# Side-chain changes in a nanobody against a ferredoxin subunit

The target is the non-heme iron oxygenase ferredoxin subunit from a Chloroflexaceae bacterium.

Target sequence: MSPVRVASVADVPEGSAHTVEVNGHTIVIVHAGGAFYALDNTCSHADASLGEGEVDSDEMTIECPLHGSLFSLETGKPRTLPAYEPVATYPVTIENGELFVEYSD

Starting nanobody, numbered sequentially along its chain: EVQLVESGGGLVEAGGSLRLSCVASGLTDGLSVMAWFRQVPGQEREFVSHIIWSVGYPYYADSVKGRFTISRDNAKNAMYLQMNELKPDDTAVYYCAAVRVVSGRIGLAEVYDFWGQGTQVTVSS

In silico complex, binder last:
Amino acid sequence: MSPVRVASVADVPEGSAHTVEVNGHTIVIVHAGGAFYALDNTCSHADASLGEGEVDSDEMTIECPLHGSLFSLETGKPRTLPAYEPVATYPVTIENGELFVEYSD
Amino acid sequence: EVQLVESGGGLVEAGGSLRLSCVASGLTDGLSVMAWFRQVPGQEREFVSHIIWSVGYPYYADSVKGRFTISRDNAKNAMYLQMNELKPDDTAVYYCAAVRVVSGRIGLAEVYDFWGQGTQVTVSS
Repeated sequence: MSPVRVASVADVPEGSAHTVEVNGHTIVIVHAGGAFYALDNTCSHADASLGEGEVDSDEMTIECPLHGSLFSLETGKPRTLPAYEPVATYPVTIENGELFVEYSD
Repeated sequence: EVQLVESGGGLVEAGGSLRLSCVASGLTDGLSVMAWFRQVPGQEREFVSHIIWSVGYPYYADSVKGRFTISRDNAKNAMYLQMNELKPDDTAVYYCAAVRVVSGRIGLAEVYDFWGQGTQVTVSS
């Protein structure tokens, strides 16, 4: 499992979310609380893009834009209904201004 | 193989200002993040601020936001912390830290590989 370069740090300022495709699979990169997180982009409850949702840097969550479920950036677990299943999370690293994700299909 | 040297600490009255410097030397290619931490004796190191080296994006702990400004000079491999409106609670040893490849959890002290020896800041009332 080699890390995959997914974005430049410049593309993901604090408080933002950025979607990328890795081998046909869409991942959202989130910069919040001074840190970077990577999650599956598709909400576990509905076919919605988490990358279009609001990031809460204080609670460390991202909100599904369709039904409002909050997902933990750290664990991918939903904090609120209607979602009840987590989304996958992926390790992120920073090297030389670039973001890498450990992703396996 | 990376050495960090802090300077600029000292004694200052409450409400005053100080500017800290950290100069990196040695094998400095590829440093991704540099940060300031501070420590009061008997307590754990507290995150103060970081700067993502490639883009200059700063981040601040809530306790210093609006009063402290982090900046960098890539040509000198130097990072600065401008500390304004200093309070007695800011009294601590301030440490410079750096890392090349870092987990995205860059607010944690344990992710930094290189540390300076610290510079004392004392704020009198």

All structures, and all gains, losses and ties in binding, are computed rather than measured.

## 1. S32E, V55T and V101I

Mutant S32E/V55T/V101I is predicted to bind more weakly than the starting design, which remains the incumbent. In that design, binder S32 in CDR1 hydrogen-bonds to the backbone of target N96, while binder V55 in CDR2 and V101 in CDR3 rest against target A10 and E95, respectively. The mutant cannot be placed reliably on the target, so the responsible change is unclear.

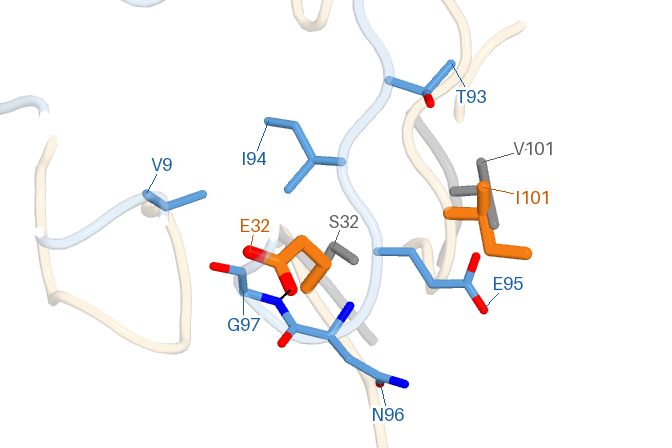
S32E and V101I near target I94, E95 and N96, with old side chains gray, new ones orange and target residues blue. Here and below, any dashes link polar atoms that lie close in one sampled model; the description keeps to bonds found in a majority of the models.

## 2. Y59M and R105V

For Y59M/R105V, predicted affinity is diminished versus the incumbent. Binder Y59 lies against target E14, G33 and G34, and binder R105 contacts target Y37 and forms a salt bridge with target E74. The mutant's binding geometry is uncertain, but losing either the aromatic ring or the positive charge could explain the decline.

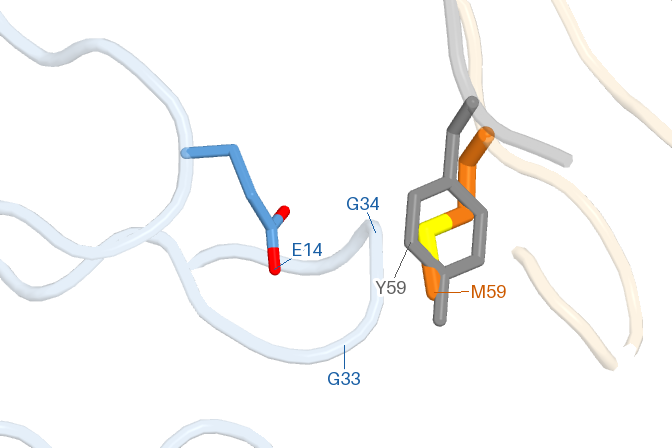
Y59M beside target E14, G33 and G34.

## 3. G30A, S103T and I106M

Tighter binding is computed for G30A/S103T/I106M, and all three changes are carried forward. Binder positions 30 and 103 only graze the target, before and after. Binder I106 meets target I94, whereas M106 also reaches target F36. The longer, flexible methionine may fit these hydrophobic strand residues better, although its contribution is not isolated.

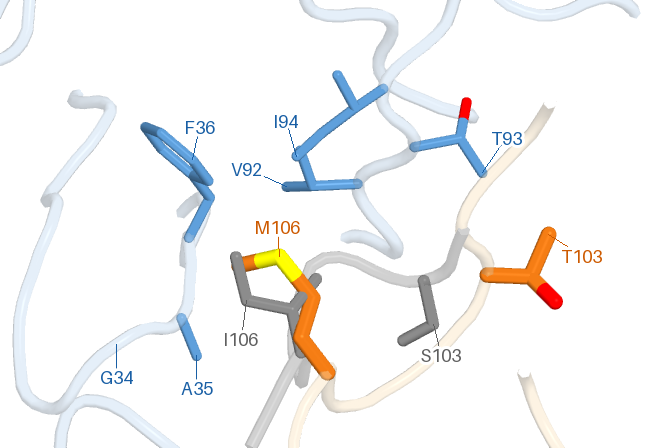
I106M and S103T near target F36, T93 and I94.

## 4. A30L, V55Y and V102A

Mutant A30L/V55Y/V102A behaves in prediction as an improved binder and becomes the incumbent. Binder Y55 extends the valine's contact with target A10 to V9 and G97. Binder A102 keeps both the packing and the backbone hydrogen bond with target I94, and binder L30 makes no lasting contact.

Elsewhere, binder V101 gains target T93, while binder Y57 loses its contact with target P13 and its hydrogen bond to the target A10 backbone. The added packing may outweigh these losses, but no single change can be credited.

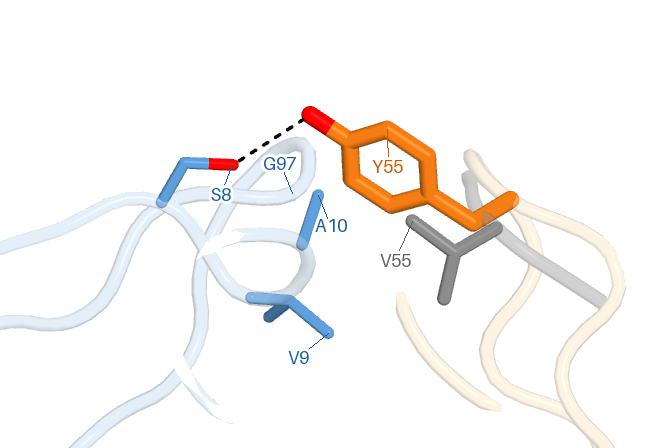
V55Y beside target V9, A10 and G97.

## 5. S32T, V101G and T103N

For S32T/V101G/T103N, expected affinity falls far below the incumbent's. No dependable complex emerges. Glycine removes the binder side chain that lies against target T93 and E95, and may also loosen CDR3. Threonine at binder position 32 could disturb the hydrogen bond to target N96.

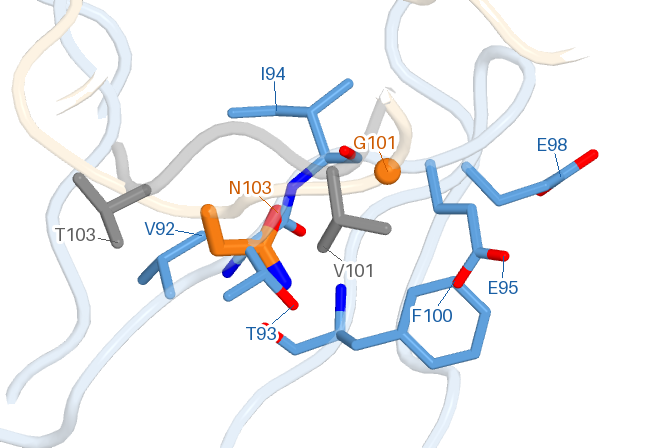
T103N and V101G, overlaid on the incumbent's pose, near target T93, I94 and E95.

## 6. S32D, Y59E and G104E

Much weaker binding is computed for S32D/Y59E/G104E. In the incumbent, binder G104 forms backbone-to-backbone hydrogen bonds with target F36 and V92, an approach that probably leaves little room for a side chain. Binder E59 would also bring a negative charge toward target E14. Both are inferences, since the mutant's position is unresolved.

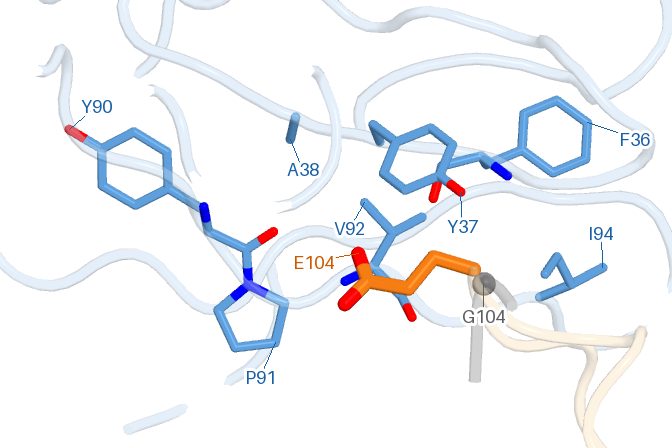
G104E, overlaid on the incumbent's pose, among target F36, Y37 and V92.

## 7. S32D, Y57F and T103S

Mutant S32D/Y57F/T103S is modelled as a compromised binder. Where serine bonds only to target N96, binder D32 hydrogen-bonds to the backbone of target E95, N96 and G97 and lies against I94 and E95. Binder F57 adds target A10 to V9, and binder S103 stays peripheral. Binder A102, however, stops packing against target I94. With so much gained, the contacts do not readily explain the decline.

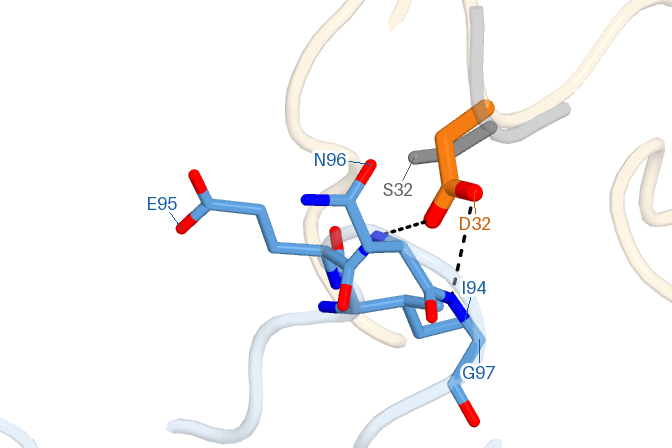
S32D beside target I94, E95, N96 and G97.

## 8. Y55F, Y57L and V101T

For Y55F/Y57L/V101T, predicted affinity is roughly retained, and the incumbent stays. Binder F55 keeps the tyrosine's partners, suggesting that the hydroxyl is dispensable. Binder L57 only brushes target V9, and binder T101 keeps target T93 but loses E95. A new hydrogen bond from binder S54 to the target G97 backbone may offset these losses, along with that between binder Y59 and target E14.

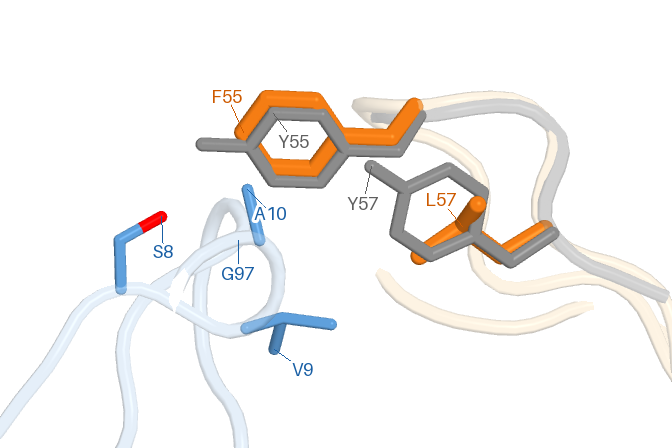
Y55F and Y57L near target V9, A10 and G97.

## 9. L30N, S32N and Y57I

Computed binding for L30N/S32N/Y57I is far weaker. Binder N30 skims target N96, while binder N32 preserves the hydrogen bond there and adds contact with target E95. However, binder I57 scarcely reaches target V9, and binder A102 loses its packing with target I94. Poorer hydrophobic contact may contribute, though mutant 8 tolerates a similar loss at position 57.

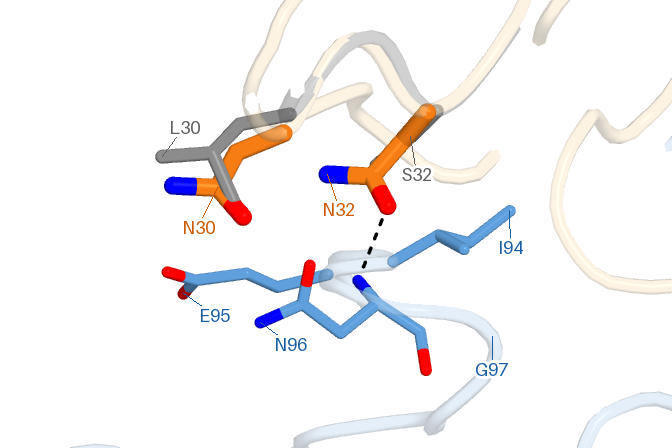
S32N and L30N near target E95, N96 and G97.

## 10. A102V and M106L

Mutant A102V/M106L is predicted to be a severely compromised binder. Its placement is unreliable, but in the incumbent both positions contact target I94, and binder M106 also meets target F36. Valine at 102 is accommodated in earlier designs, so branched leucine may be a poor substitute for methionine, or the two changes may be incompatible.

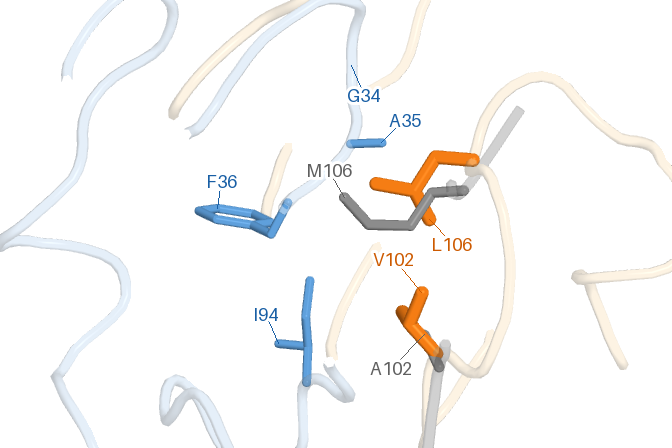
A102V and M106L beside target F36 and I94.

## 11. S54D and A102W

For S54D/A102W, modelled affinity is greatly diminished. Binder S54 sits at the fringe of target N96 and G97, whereas binder A102 is held backbone to backbone with target I94. Tryptophan may be too bulky for that pairing, although there is no trustworthy mutant structure to show it.

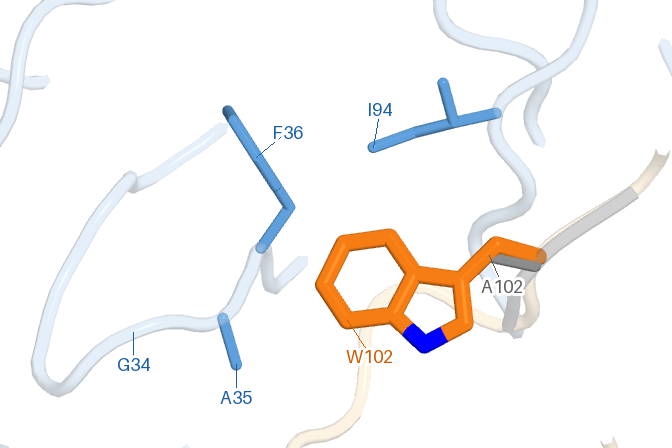
A102W near target F36 and I94.

## 12. Y59S, A102R and T103F

Far weaker binding is computed for Y59S/A102R/T103F. The model settles on no clear arrangement. Serine removes the binder ring covering target G33 and G34, while two large side chains enter the CDR3 segment that runs along target V92 to I94. Lost packing and crowding are both plausible.

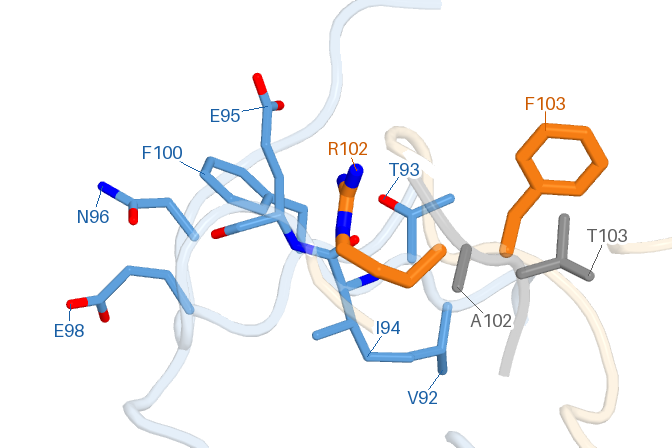
A102R and T103F, overlaid on the incumbent's pose, along target V92, T93 and I94.

## 13. I52L, Y59L and G104Y

Mutant I52L/Y59L/G104Y behaves in the model as a much poorer binder. The changes reshape binder I52, which rests on target V9 and F36, remove the ring at binder position 59, and add one where the binder backbone meets target F36 and V92. With the complex undetermined, any of these could be responsible.

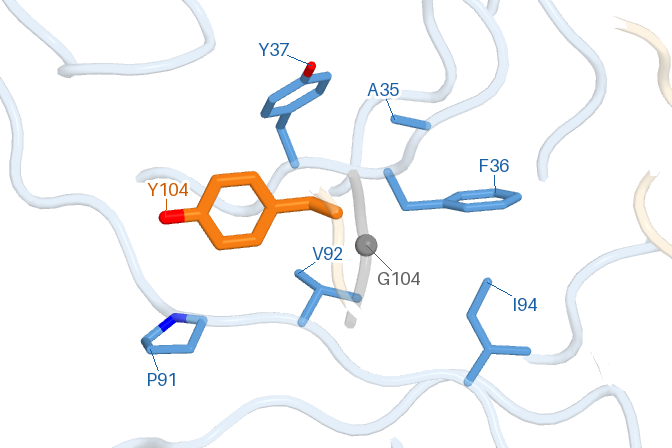
G104Y among target F36, Y37 and V92.

## 14. S32Y and G104V

For S32Y/G104V, predicted affinity drops steeply from the incumbent's. Both changes enlarge small binder residues that hydrogen-bond to the target backbone, and no credible docking results. This is consistent with a need for glycine at 104, although that position is not changed alone.

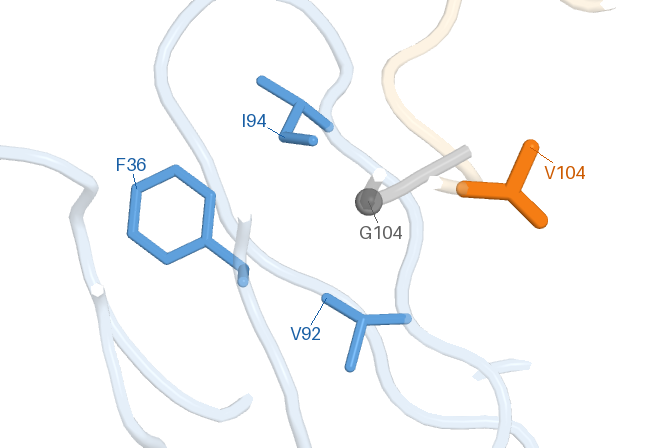
G104V, overlaid on the incumbent's pose, near target F36, V92 and I94.

## 15. Y59T, R105H and M106I

The computation gives much weaker binding for Y59T/R105H/M106I. The new contacts cannot be assigned. Histidine, shorter than arginine and mostly neutral, is unlikely to keep the salt bridge to target E74. Isoleucine restores a residue that did not reach target F36 in the starting design, and threonine offers target G33 and G34 less surface than tyrosine.

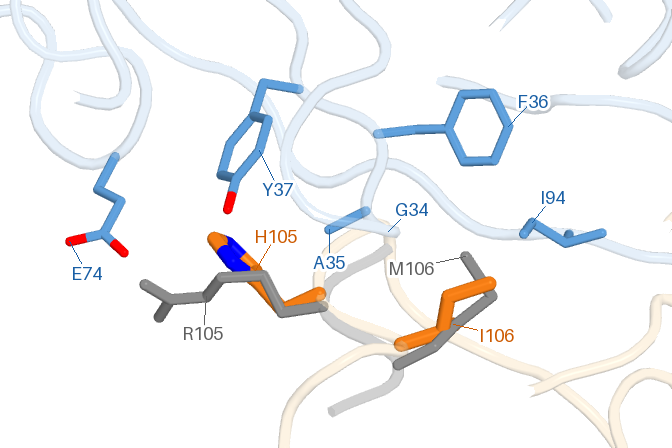
M106I and R105H near target F36, Y37, E74 and I94.

## 16. R100V and A102H

Mutant R100V/A102H is expected to be a greatly impaired binder. Binder R100 makes only glancing contact with target I94 and E95, whereas histidine at 102 adds bulk at the backbone pairing with target I94. Crowding is again a reasonable guess, though the bound geometry is uncertain and R100V may contribute.

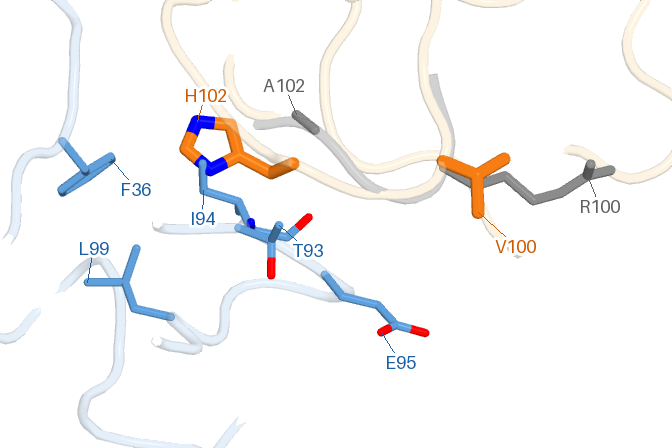
A102H and R100V, overlaid on the incumbent's pose, near target T93, I94 and E95.

## 17. S32N, Y55H and A102V

For S32N/Y55H/A102V, computed affinity is sharply reduced. The replaced binder residues contact target N96, the patch of V9, A10 and G97, and I94, respectively, and the mutant has no well-defined placement. S32N and A102V each occur in an earlier mutant that fares very poorly, but the effects cannot be separated.

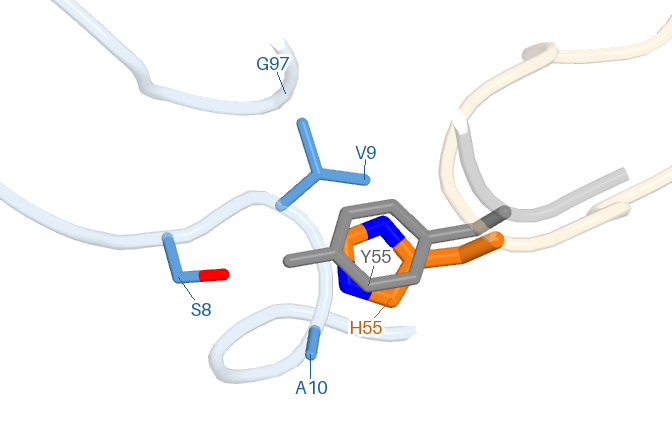
Y55H beside target V9, A10 and G97.

## 18. Y59T and V101L

Much weaker binding is computed for Y59T/V101L. As with each earlier replacement of binder Y59, the complex is not reliably modelled, which suggests that a flat ring suits the exposed backbone of target G33 and G34. Leucine may also fit target T93 and E95 less well than valine.

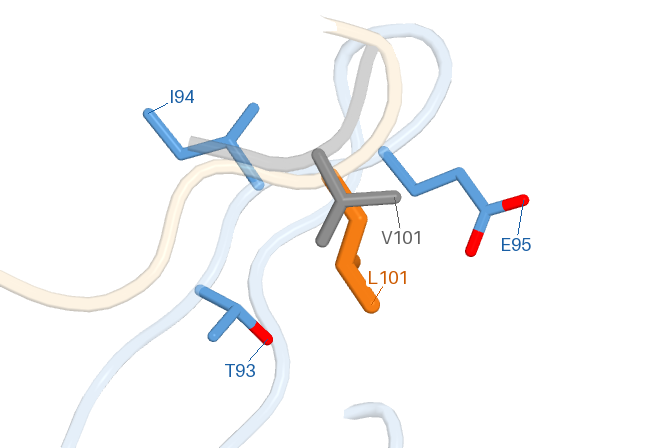
V101L beside target T93, I94 and E95.

## 19. Y55H and R100H

Mutant Y55H/R100H is predicted to be an improved binder and becomes the incumbent. Binder H55 keeps target V9 but gives up A10 and G97, while binder Y57 regains target A10. Binder H100, like the arginine, only skirts target I94 and E95. These contacts do not explain the gain, but the result shows that H55 can be accommodated, so the loss in mutant 17 probably depends on the accompanying residues.

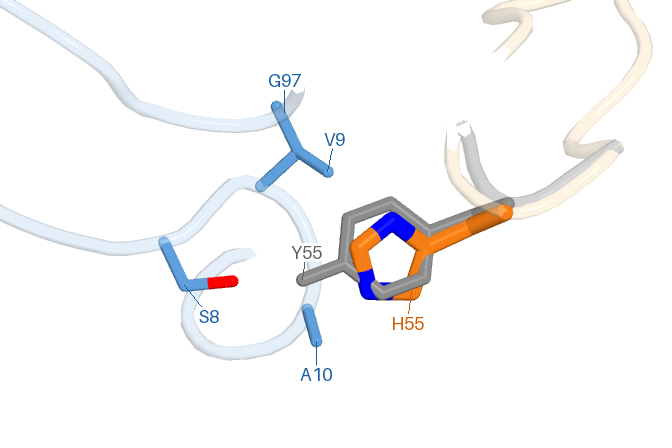
Y55H near target S8, V9, A10 and G97.

## The resulting design and what the predictions favor

Mutant 19 is the best design overall. It carries G30L, V55H, R100H, V102A, S103T and I106M, has a confidently modelled interface, and is predicted to bind far better than the starting nanobody.

Final sequence: EVQLVESGGGLVEAGGSLRLSCVASGLTDLLSVMAWFRQVPGQEREFVSHIIWSHGYPYYADSVKGRFTISRDNAKNAMYLQMNELKPDDTAVYYCAAVHVATGRMGLAEVYDFWGQGTQVTVSS

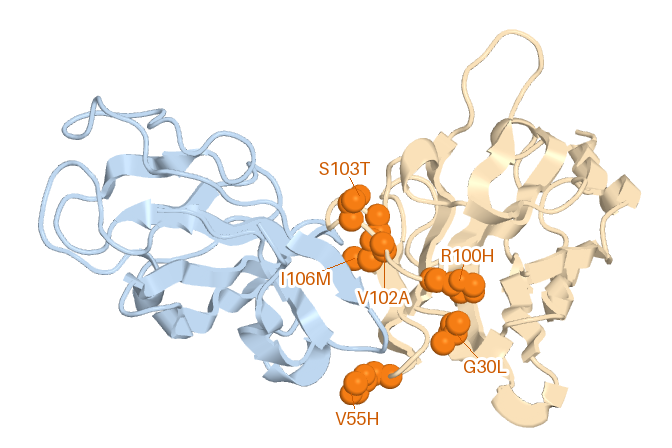
The final complex, with the target pale blue, the binder pale orange and side chains that differ from the start as orange spheres.

Because every mutant combines changes, preferences at single positions are inferred. The predictions favor a CDR3 that pairs its backbone with the target's strands, through a small residue at 102 against target I94 and glycine at 104 against target F36 and V92. Around this pairing, they favor binder V101 on target T93 and E95, a long, positive R105 reaching target Y37 and E74, and a flexible, hydrophobic M106 spanning target F36 and I94.

Outside CDR3, the favored designs keep a small hydrogen-bonding serine at 32 for the target N96 backbone, H50 on target G34, hydrophobic I52 on target V9 and F36, and aromatic Y59 over target E14, G33 and G34. Binder position 55 accepts several rings near target V9, and tyrosine at 57 persists in every incumbent, although leucine is tolerated in one combination.

The predictions disfavor combinations that put bulk at binder position 102, add any side chain at 104, or replace S32, Y59, R105 or M106. Extra contacts alone do not ensure better predicted binding, so preserving the close backbone pairing and the packing around it appears the safer course.